Q: What are the target and the starting design?

A: The target is a bacterial DUF2493 domain-containing protein, and the binder is a nanobody. All structures and outcomes here are computed, not measured.

Target: MPARVIVAGSRSFNDGAHLAWSLDRLLARLDQETIILSGGARGADTLGERYAVDRGLSLMREPADWDRYGRAAGMIRNQHMSFLASHLVAFWDGTSPGTRAMIEIARNDRLQVRVVPT

Starting nanobody: QVQLVETGGGLVQAGGSLRLSCAASGSISSYLGMGWFRQAPGKEREFVATIFTLVGATYYADSVKGRFTISRDNGKNMVYLQMHSLKPEDTAIYYCAASRSIDPDEPERYLYWGQGTQVTVSS

A model of the two together, with the target as the first chain:
């Protein structure tokens, strides 16, 4: 079965080389086909999408519906992604509350979680 | 898989109130949303309300806004529908349902359904 890997992190994260290096190492250990799951935000999400394209991996986008759900949209989308996924790789500076919430959701849903300090 | 059981239906006069309860056999936090739908005789099933289990955000059909309130208790695996200012048009079988989809008003997106509870509003 393919691994479905959420790539998430701060909207200010801009180190694509760091992300690619980390994901190359982490995904090599899975020994599975990998599907990248993205929330479509700027920063880590967008860099994860680019990584998927560059490596020829399947990509699933799950953008938040801000028009329909307002300020709750991001968390609704994050819970939905966690239901779809098997793994989370989070690029987190230790402070971003959106990334912290994604990590907490994934851990509560018993995903395999890897936090990459940034 | 979850089993859903609705209670609290009955006969009430117009302008009255009822509170429906939905007991889930398992954790409702395993679903993105819990909702209420209703079906009157000869009509299609109609969306009433949804609550997103994690954030507690609610979404209502226009016909019930301001009169109905959906709530949940994740610890007790319960969902409630508090109904006020009831009208004869609210007469229907009310169904509790659970979904893992982000589309809360589409009955096709709900995986599990209760048996329903009758609400009858007399004029």
């Amino acid at each position: 079965m393919p691994a479905r890997v959420i790539v998430a992190g701060s909207r200010s994260f801009n180190d694509g080389a760091h992300l690619a290096w980390s994901l190359d190492r982490l995904l090599a250990r899975l020994d599975q086909e990998t599907i990248i799951l993205s929330g479509g935000a700027r920063g880590a999400d967008t860099l994860g999408e680019r990584y998927a394209v560059d490596r020829g991996l399947s990509l699933m986008r799950e953008p938040a519906d801000w028009d329909r759900y307002g300020r709750a949209a991001g968390m609704i989308r994050n819970q939905h992604m966690s239901f779809l996924a098997s793994h989370l790789v989070a690029f987190w500076d230790g402070t971003s509350p959106g990334t912290r919430a994604m990590i907490e959701i994934a851990r509560n849903d018993r995903l395999q979680v890897r936090v990459v300090p940034t | 898989q979850v089993q859903l059981v609705e209670t609290g239906g009955g006969l009430v006069q117009a302008g009255g109130s009822l509170r429906l309860s939905c007991a889930a056999s398992g954790s409702i936090s395993s679903y993105l949303g819990m909702g209420w739908f209703r079906q009157a005789p000869g009509k299609e099933r109609e969306f009433v309300a949804t609550i997103f289990t994690l954030v507690g955000a609610t979404y209502y059909a226009d016909s019930v806004k301001g009169r109905f309130t959906i709530s949940r208790d994740n610890g007790k695996n319960m969902v409630y529908l508090q109904m006020h200012s009831l009208k004869p048009e609210d007469t229907a079988i009310y169904y509790c349902a659970a979904s893992r989809s982000i589309d809360p008003d589409e009955p096709e997106r709900y995986l599990y359904w209760g048996q329903g509870t009758q609400v009858t509003v007399s004029s």

Q: How does it sit?

A: Numbering each chain sequentially, the nanobody covers a helical patch. In CDR1, Leu32 lies against target Ile76, Gln79 and Phe83. In CDR2, Phe52, Leu54 and Val55 span target Tyr69, Met75, Ile76, Gln79 and Ile105. CDR3 reaches from target Phe83 to Arg68, which pairs with binder Asp103 and Asp105. This design is the first reference, and each variant builds on the current one.

Q: Binder Leu32 rests on that patch, while Tyr59 grazes target Arg68. Leu32 to Ile with Tyr59 to Asp: good idea or bad?

A: Bad idea; predicted binding drops sharply, and no reliable pose emerges. Isoleucine's earlier branching may fit poorly, or the lost aromatic ring may matter.

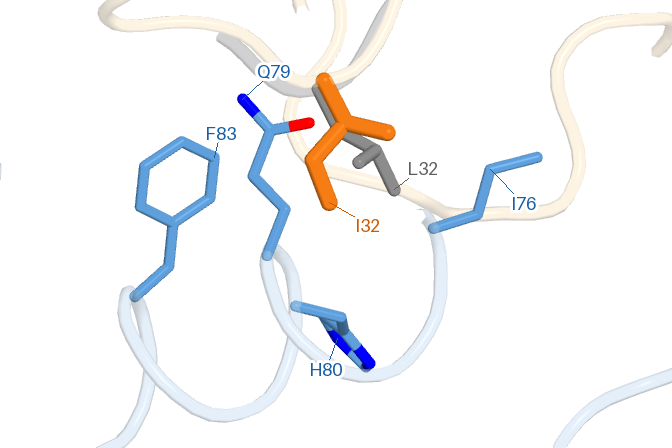
Leu32 to Ile beside target Ile76, Gln79, His80 and Phe83, with the old side chain gray, the new one orange and target residues blue. Each close-up shows one of several predicted models, with close polar atoms joined by dashes; the discussion ignores those that don't recur across predictions.

Q: Binder Phe52 contacts target Tyr69 and Ile76, and Leu54 contacts Gln79 and Ile105. What's the verdict on Phe52 to Asn with Leu54 to Phe?

A: Unfavourable, with much weaker predicted binding and an uncertain pose. Asparagine gives up hydrophobic surface and phenylalanine may crowd its site; either could be responsible.

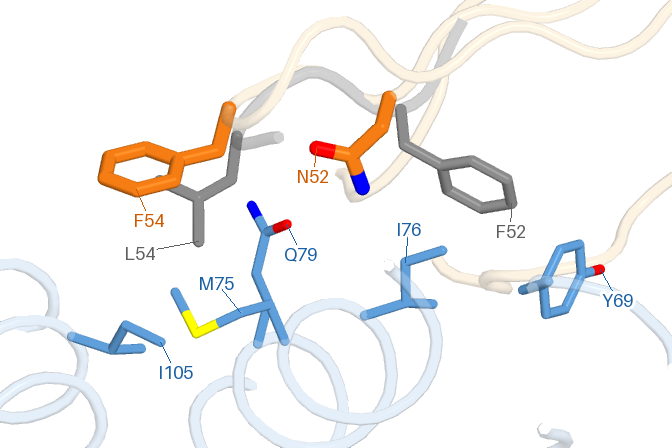
Phe52 to Asn and Leu54 to Phe, overlaid on the earlier pose, near target Tyr69, Met75, Ile76, Gln79 and Ile105.

Q: Binder Thr53 only brushes target Gln79. Would binding be better or worse after Thr53 to Asp?

A: Far worse, the prediction says, with no dependable placement. So faint a contact hardly explains that. Perhaps a charge is costly amid CDR2's hydrophobic residues.

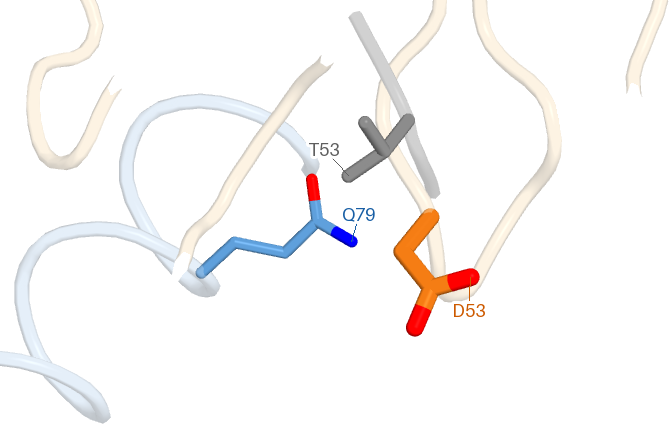
Thr53 to Asp beside target Gln79.

Q: Binder Leu54 meets target Gln79 and Ile105, and Asp103 and Asp105 form salt bridges with Arg68. Say what Leu54 to Thr, Asp103 to Gly and Asp105 to Asn do together.

A: They greatly loosen the modelled interaction, leaving the pose unresolved. Both charges facing Arg68 vanish and a hydrophobic side chain shrinks, so the cause could lie in either loop.

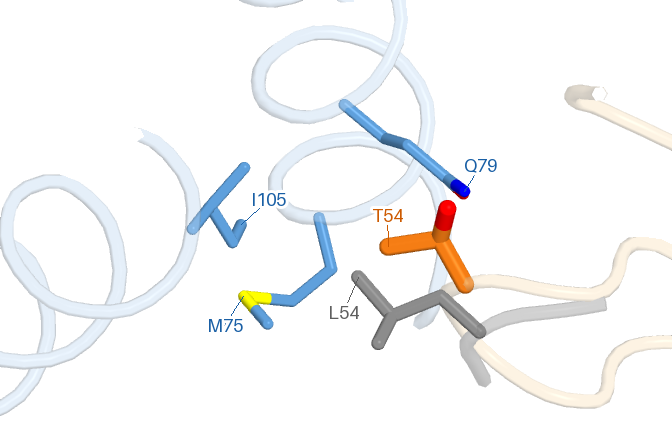
Leu54 to Thr, overlaid on the earlier pose, near target Met75, Gln79 and Ile105.

Q: Binder Ser30 skims target Phe83, and Gly33 has no consistent partner. Ile102 touches Ile76 and His80, with a backbone hydrogen bond to Tyr69. Ser30 to Asn, Gly33 to Ser and Ile102 to Pro: good idea or bad?

A: Good idea; predicted affinity rises, and this becomes the reference. Pro102 keeps the hydrogen bond and His80 but leaves Ile76, while Asn30 and Ser33 add no contacts. Proline and serine may stiffen their loops, though no substitution can be credited alone.

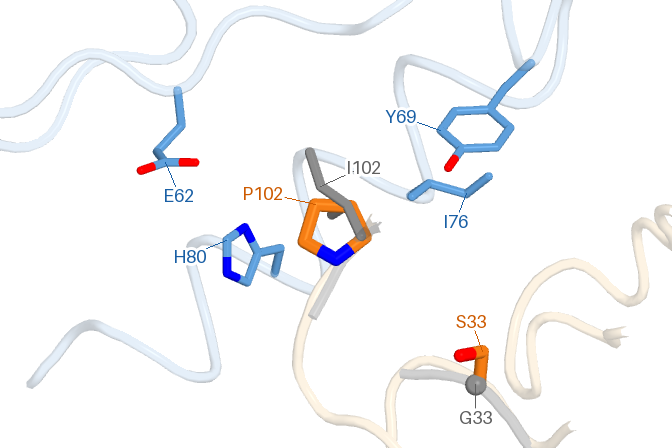
Ile102 to Pro and Gly33 to Ser with target Glu62, Tyr69, Ile76 and His80.

Q: Binder Tyr31 grazes target Gln79 and Phe83, Phe52 covers Tyr69 and Ile76, and Pro104 leans on Tyr69. What's the verdict on Tyr31 to His, Phe52 to Pro and Pro104 to Leu?

A: Strongly unfavourable for predicted binding, with no convincing pose. Proline at 52 removes an aromatic ring and could distort CDR2, but the other substitutions may contribute.

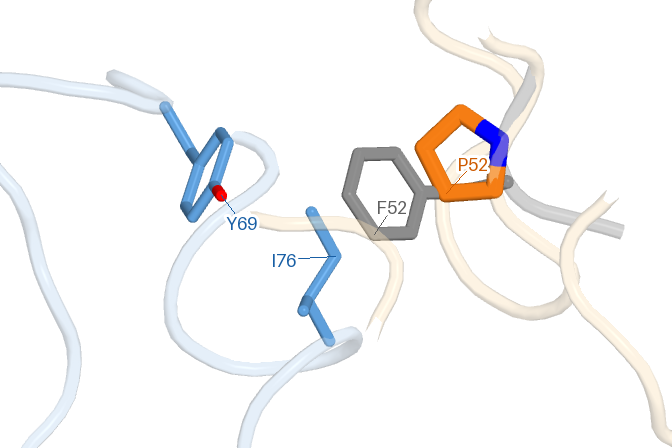
Phe52 to Pro, overlaid on the earlier pose, near target Tyr69 and Ile76.

Q: Binder Leu32 sits against target Ile76, Gln79 and Phe83, and Ala57 just reaches Ala72. Better or worse after Leu32 to Phe with Ala57 to Val?

A: Much worse, as modelled, and the docking is uncertain. Both side chains grow, so crowding at either site is plausible.

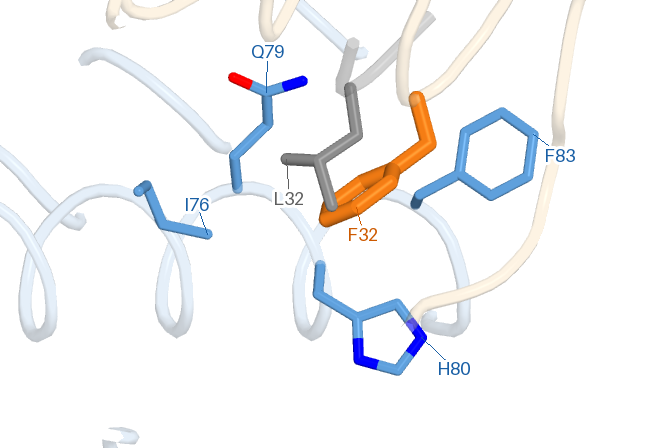
Leu32 to Phe among target Ile76, Gln79, His80 and Phe83.

Q: Binder Val55 lies on target Met75 and Ile76, and Ser101 brushes His80. Say what Val55 to Glu with Ser101 to Gly does.

A: The pair is predicted to loosen the interaction severely, with no trustworthy pose. Glutamate would put a charge against greasy side chains, and glycine may make CDR3 floppier.

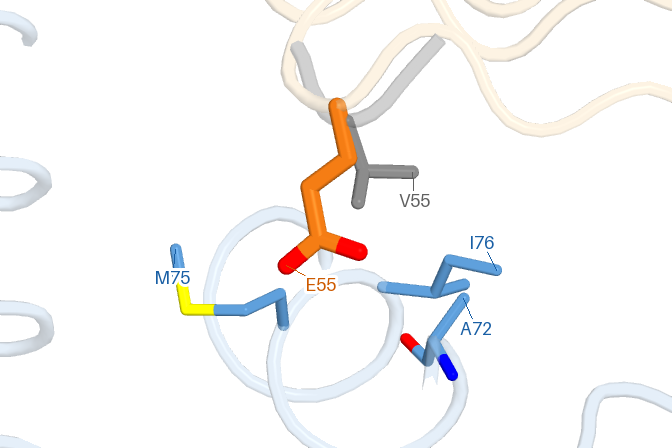
Val55 to Glu, overlaid on the earlier pose, near target Ala72, Met75 and Ile76.

Q: Binder Arg100 lies against target Phe83. Arg100 to Ile: good idea or bad?

A: Bad idea; predicted binding drops, so arginine stays. Isoleucine still touches Phe83, and binder Leu32 even gains target His80, so the contacts alone don't explain it. Arginine may offer the ring a cation–π attraction that isoleucine cannot.

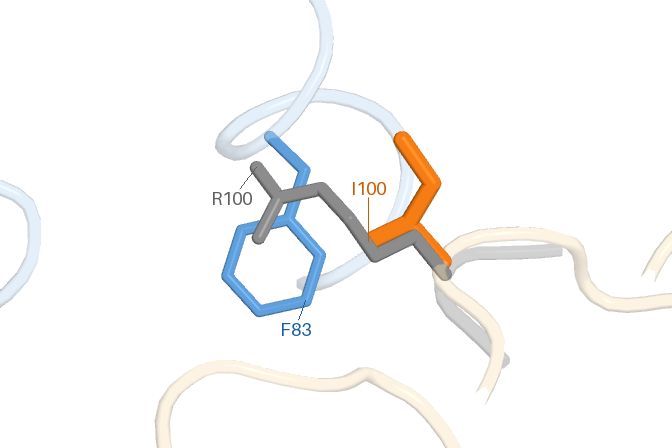
Arg100 to Ile against target Phe83.

Q: Binder Tyr31 lightly touches target Gln79 and Phe83. What's the verdict on Tyr31 to Phe?

A: Neutral. Predicted binding is about unchanged, and the reference stands. Phenylalanine makes the same faint contacts, suggesting the hydroxyl contributes little.

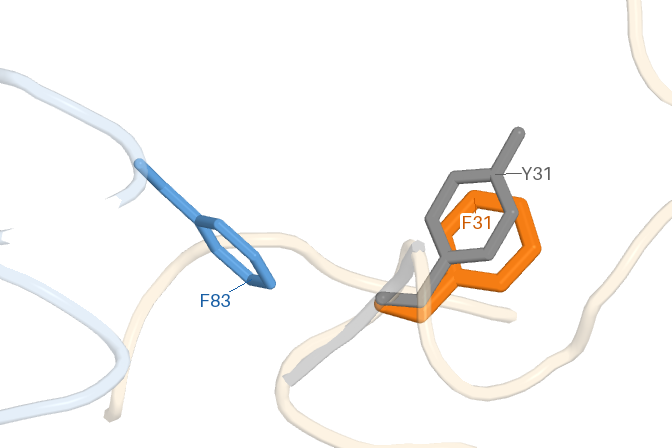
Tyr31 to Phe near target Phe83.

Q: Binder Pro104 rests on target Tyr69. Better or worse after Pro104 to Tyr?

A: Better, by prediction, and this is the new reference. Tyr104 lies against both target Arg68 and Tyr69. Binder Pro102 also settles onto Tyr69, and Leu32 onto His80. The broad aromatic ring probably covers the arginine and its neighbour more fully than proline does.

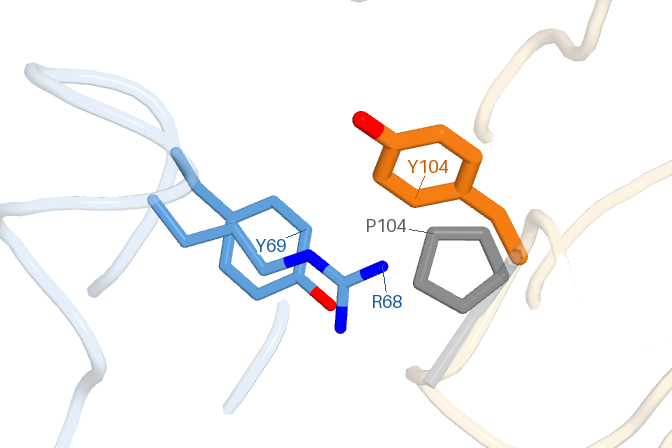
Pro104 to Tyr against target Arg68 and Tyr69.

Q: In this reference, binder Tyr31 still skims target Gln79 and Phe83. Say what Tyr31 to Phe does here.

A: Nothing notable; the modelled interaction holds, and tyrosine stays. The light contacts persist, so the hydroxyl again looks dispensable.

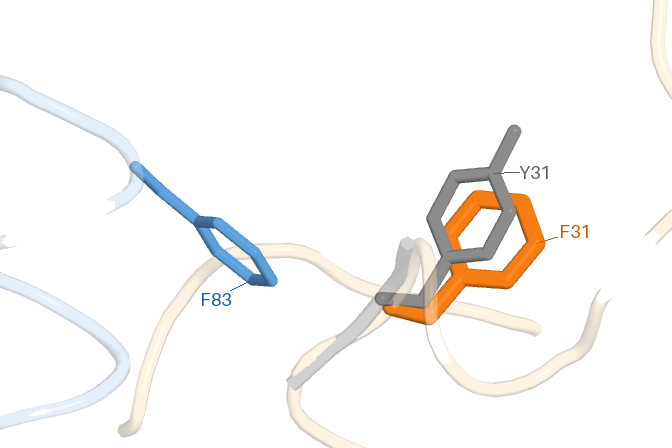
Tyr31 to Phe beside target Phe83.

Q: Binder Leu32 now contacts target Ile76, Gln79, His80 and Phe83. Pro102 touches His80 and Tyr69, hydrogen bonding to the latter, and Tyr104 covers Arg68 and Tyr69. Leu32 to Phe, Pro102 to Arg and Tyr104 to Ala: good idea or bad?

A: Bad idea; expected binding falls steeply, without a credible pose. Alanine removes the helpful ring, while phenylalanine and arginine may be too bulky. Their shares can't be separated.

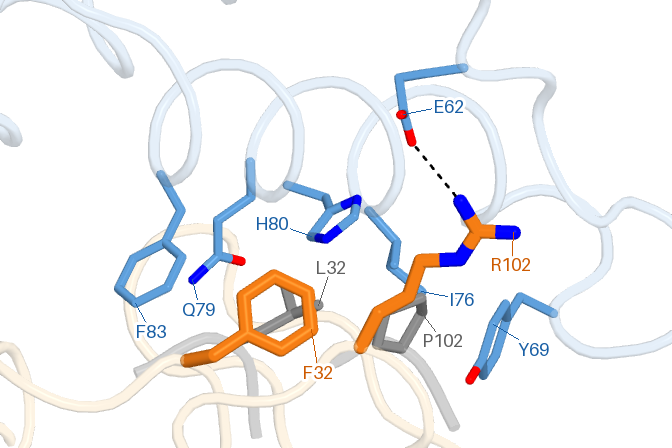
Leu32 to Phe and Pro102 to Arg with target Glu62, Tyr69, Ile76, Gln79, His80 and Phe83.

Q: Binder Phe52 touches target Tyr69 and Ile76, Asp103 pairs with Arg68, and Tyr104 lies on Arg68 and Tyr69. What's the verdict on Phe52 to Ile, Asp103 to His and Tyr104 to Trp?

A: Unfavourable, with far weaker predicted binding. Trp104 keeps both partners, but Ile52 retains only Ile76, and His103 loses the salt bridge and merely grazes Tyr69. Binder Leu32 also loses target Gln79, and Val55 loses Ala72. The missing charge and thinner packing are likely contributors; tryptophan's own effect is unknown.

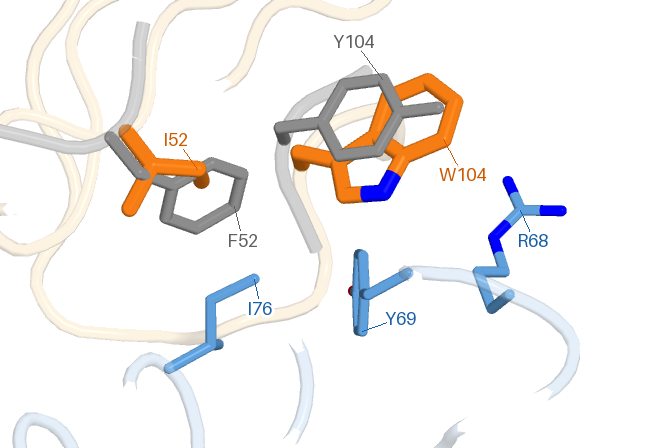
Tyr104 to Trp and Phe52 to Ile near target Arg68, Tyr69 and Ile76.

Q: Binder Met34 has no regular target contact, and Thr53 brushes target Gln79. Better or worse after Met34 to Ile with Thr53 to Pro?

A: Better, according to the prediction, and both are kept. Neither new residue touches the target consistently, but binder Ser29 gains a backbone hydrogen bond to Gln79. The effect is probably indirect: isoleucine may adjust the packing beneath CDR1, or proline may steady CDR2 without adding aspartate's charge.

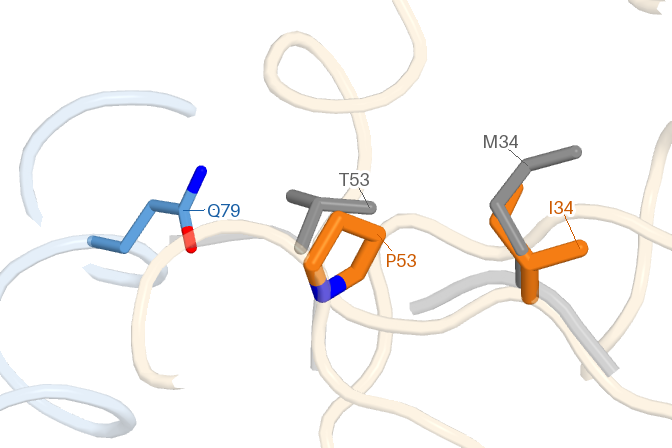
Thr53 to Pro and Met34 to Ile with target Gln79.

Q: Which design is best overall?

A: That last one, with far better predicted binding than the start and a confidently modelled interface. It carries Ser30 to Asn, Gly33 to Ser, Met34 to Ile, Thr53 to Pro, Ile102 to Pro and Pro104 to Tyr.

Final nanobody: QVQLVETGGGLVQAGGSLRLSCAASGSISNYLSIGWFRQAPGKEREFVATIFPLVGATYYADSVKGRFTISRDNGKNMVYLQMHSLKPEDTAIYYCAASRSPDYDEPERYLYWGQGTQVTVSS

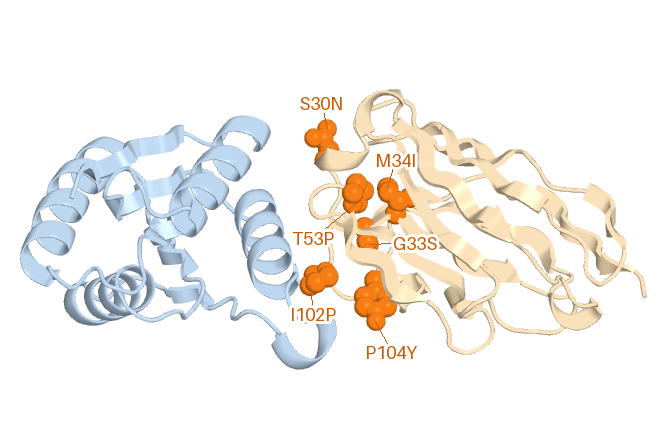
The final complex, with the target pale blue, the binder pale orange and side chains differing from the start as orange spheres.

Q: So what does this target want from a binder?

A: The predictions favour covering its helices with medium-sized hydrophobic or aromatic side chains: binder Leu32 on target Ile76, Gln79, His80 and Phe83, Phe52 on Ile76, Leu54 on Gln79 and Ile105, and Val55 on Ala72 and Met75. Around target Arg68 and Tyr69, they favour acidic residues at binder positions 103 and 105 and tyrosine at 104. Binder Tyr59 and Pro102 also pack and hydrogen bond with Tyr69. Arginine suits binder position 100, facing target Phe83, while 31 accepts tyrosine or phenylalanine.

They argue against aspartate at binder position 53 and isoleucine at 100. More tentatively, since these substitutions come only in combinations, they discourage reshaping Leu32, replacing Phe52, Leu54 or Tyr59, putting a charge at 55, or removing the acids facing target Arg68.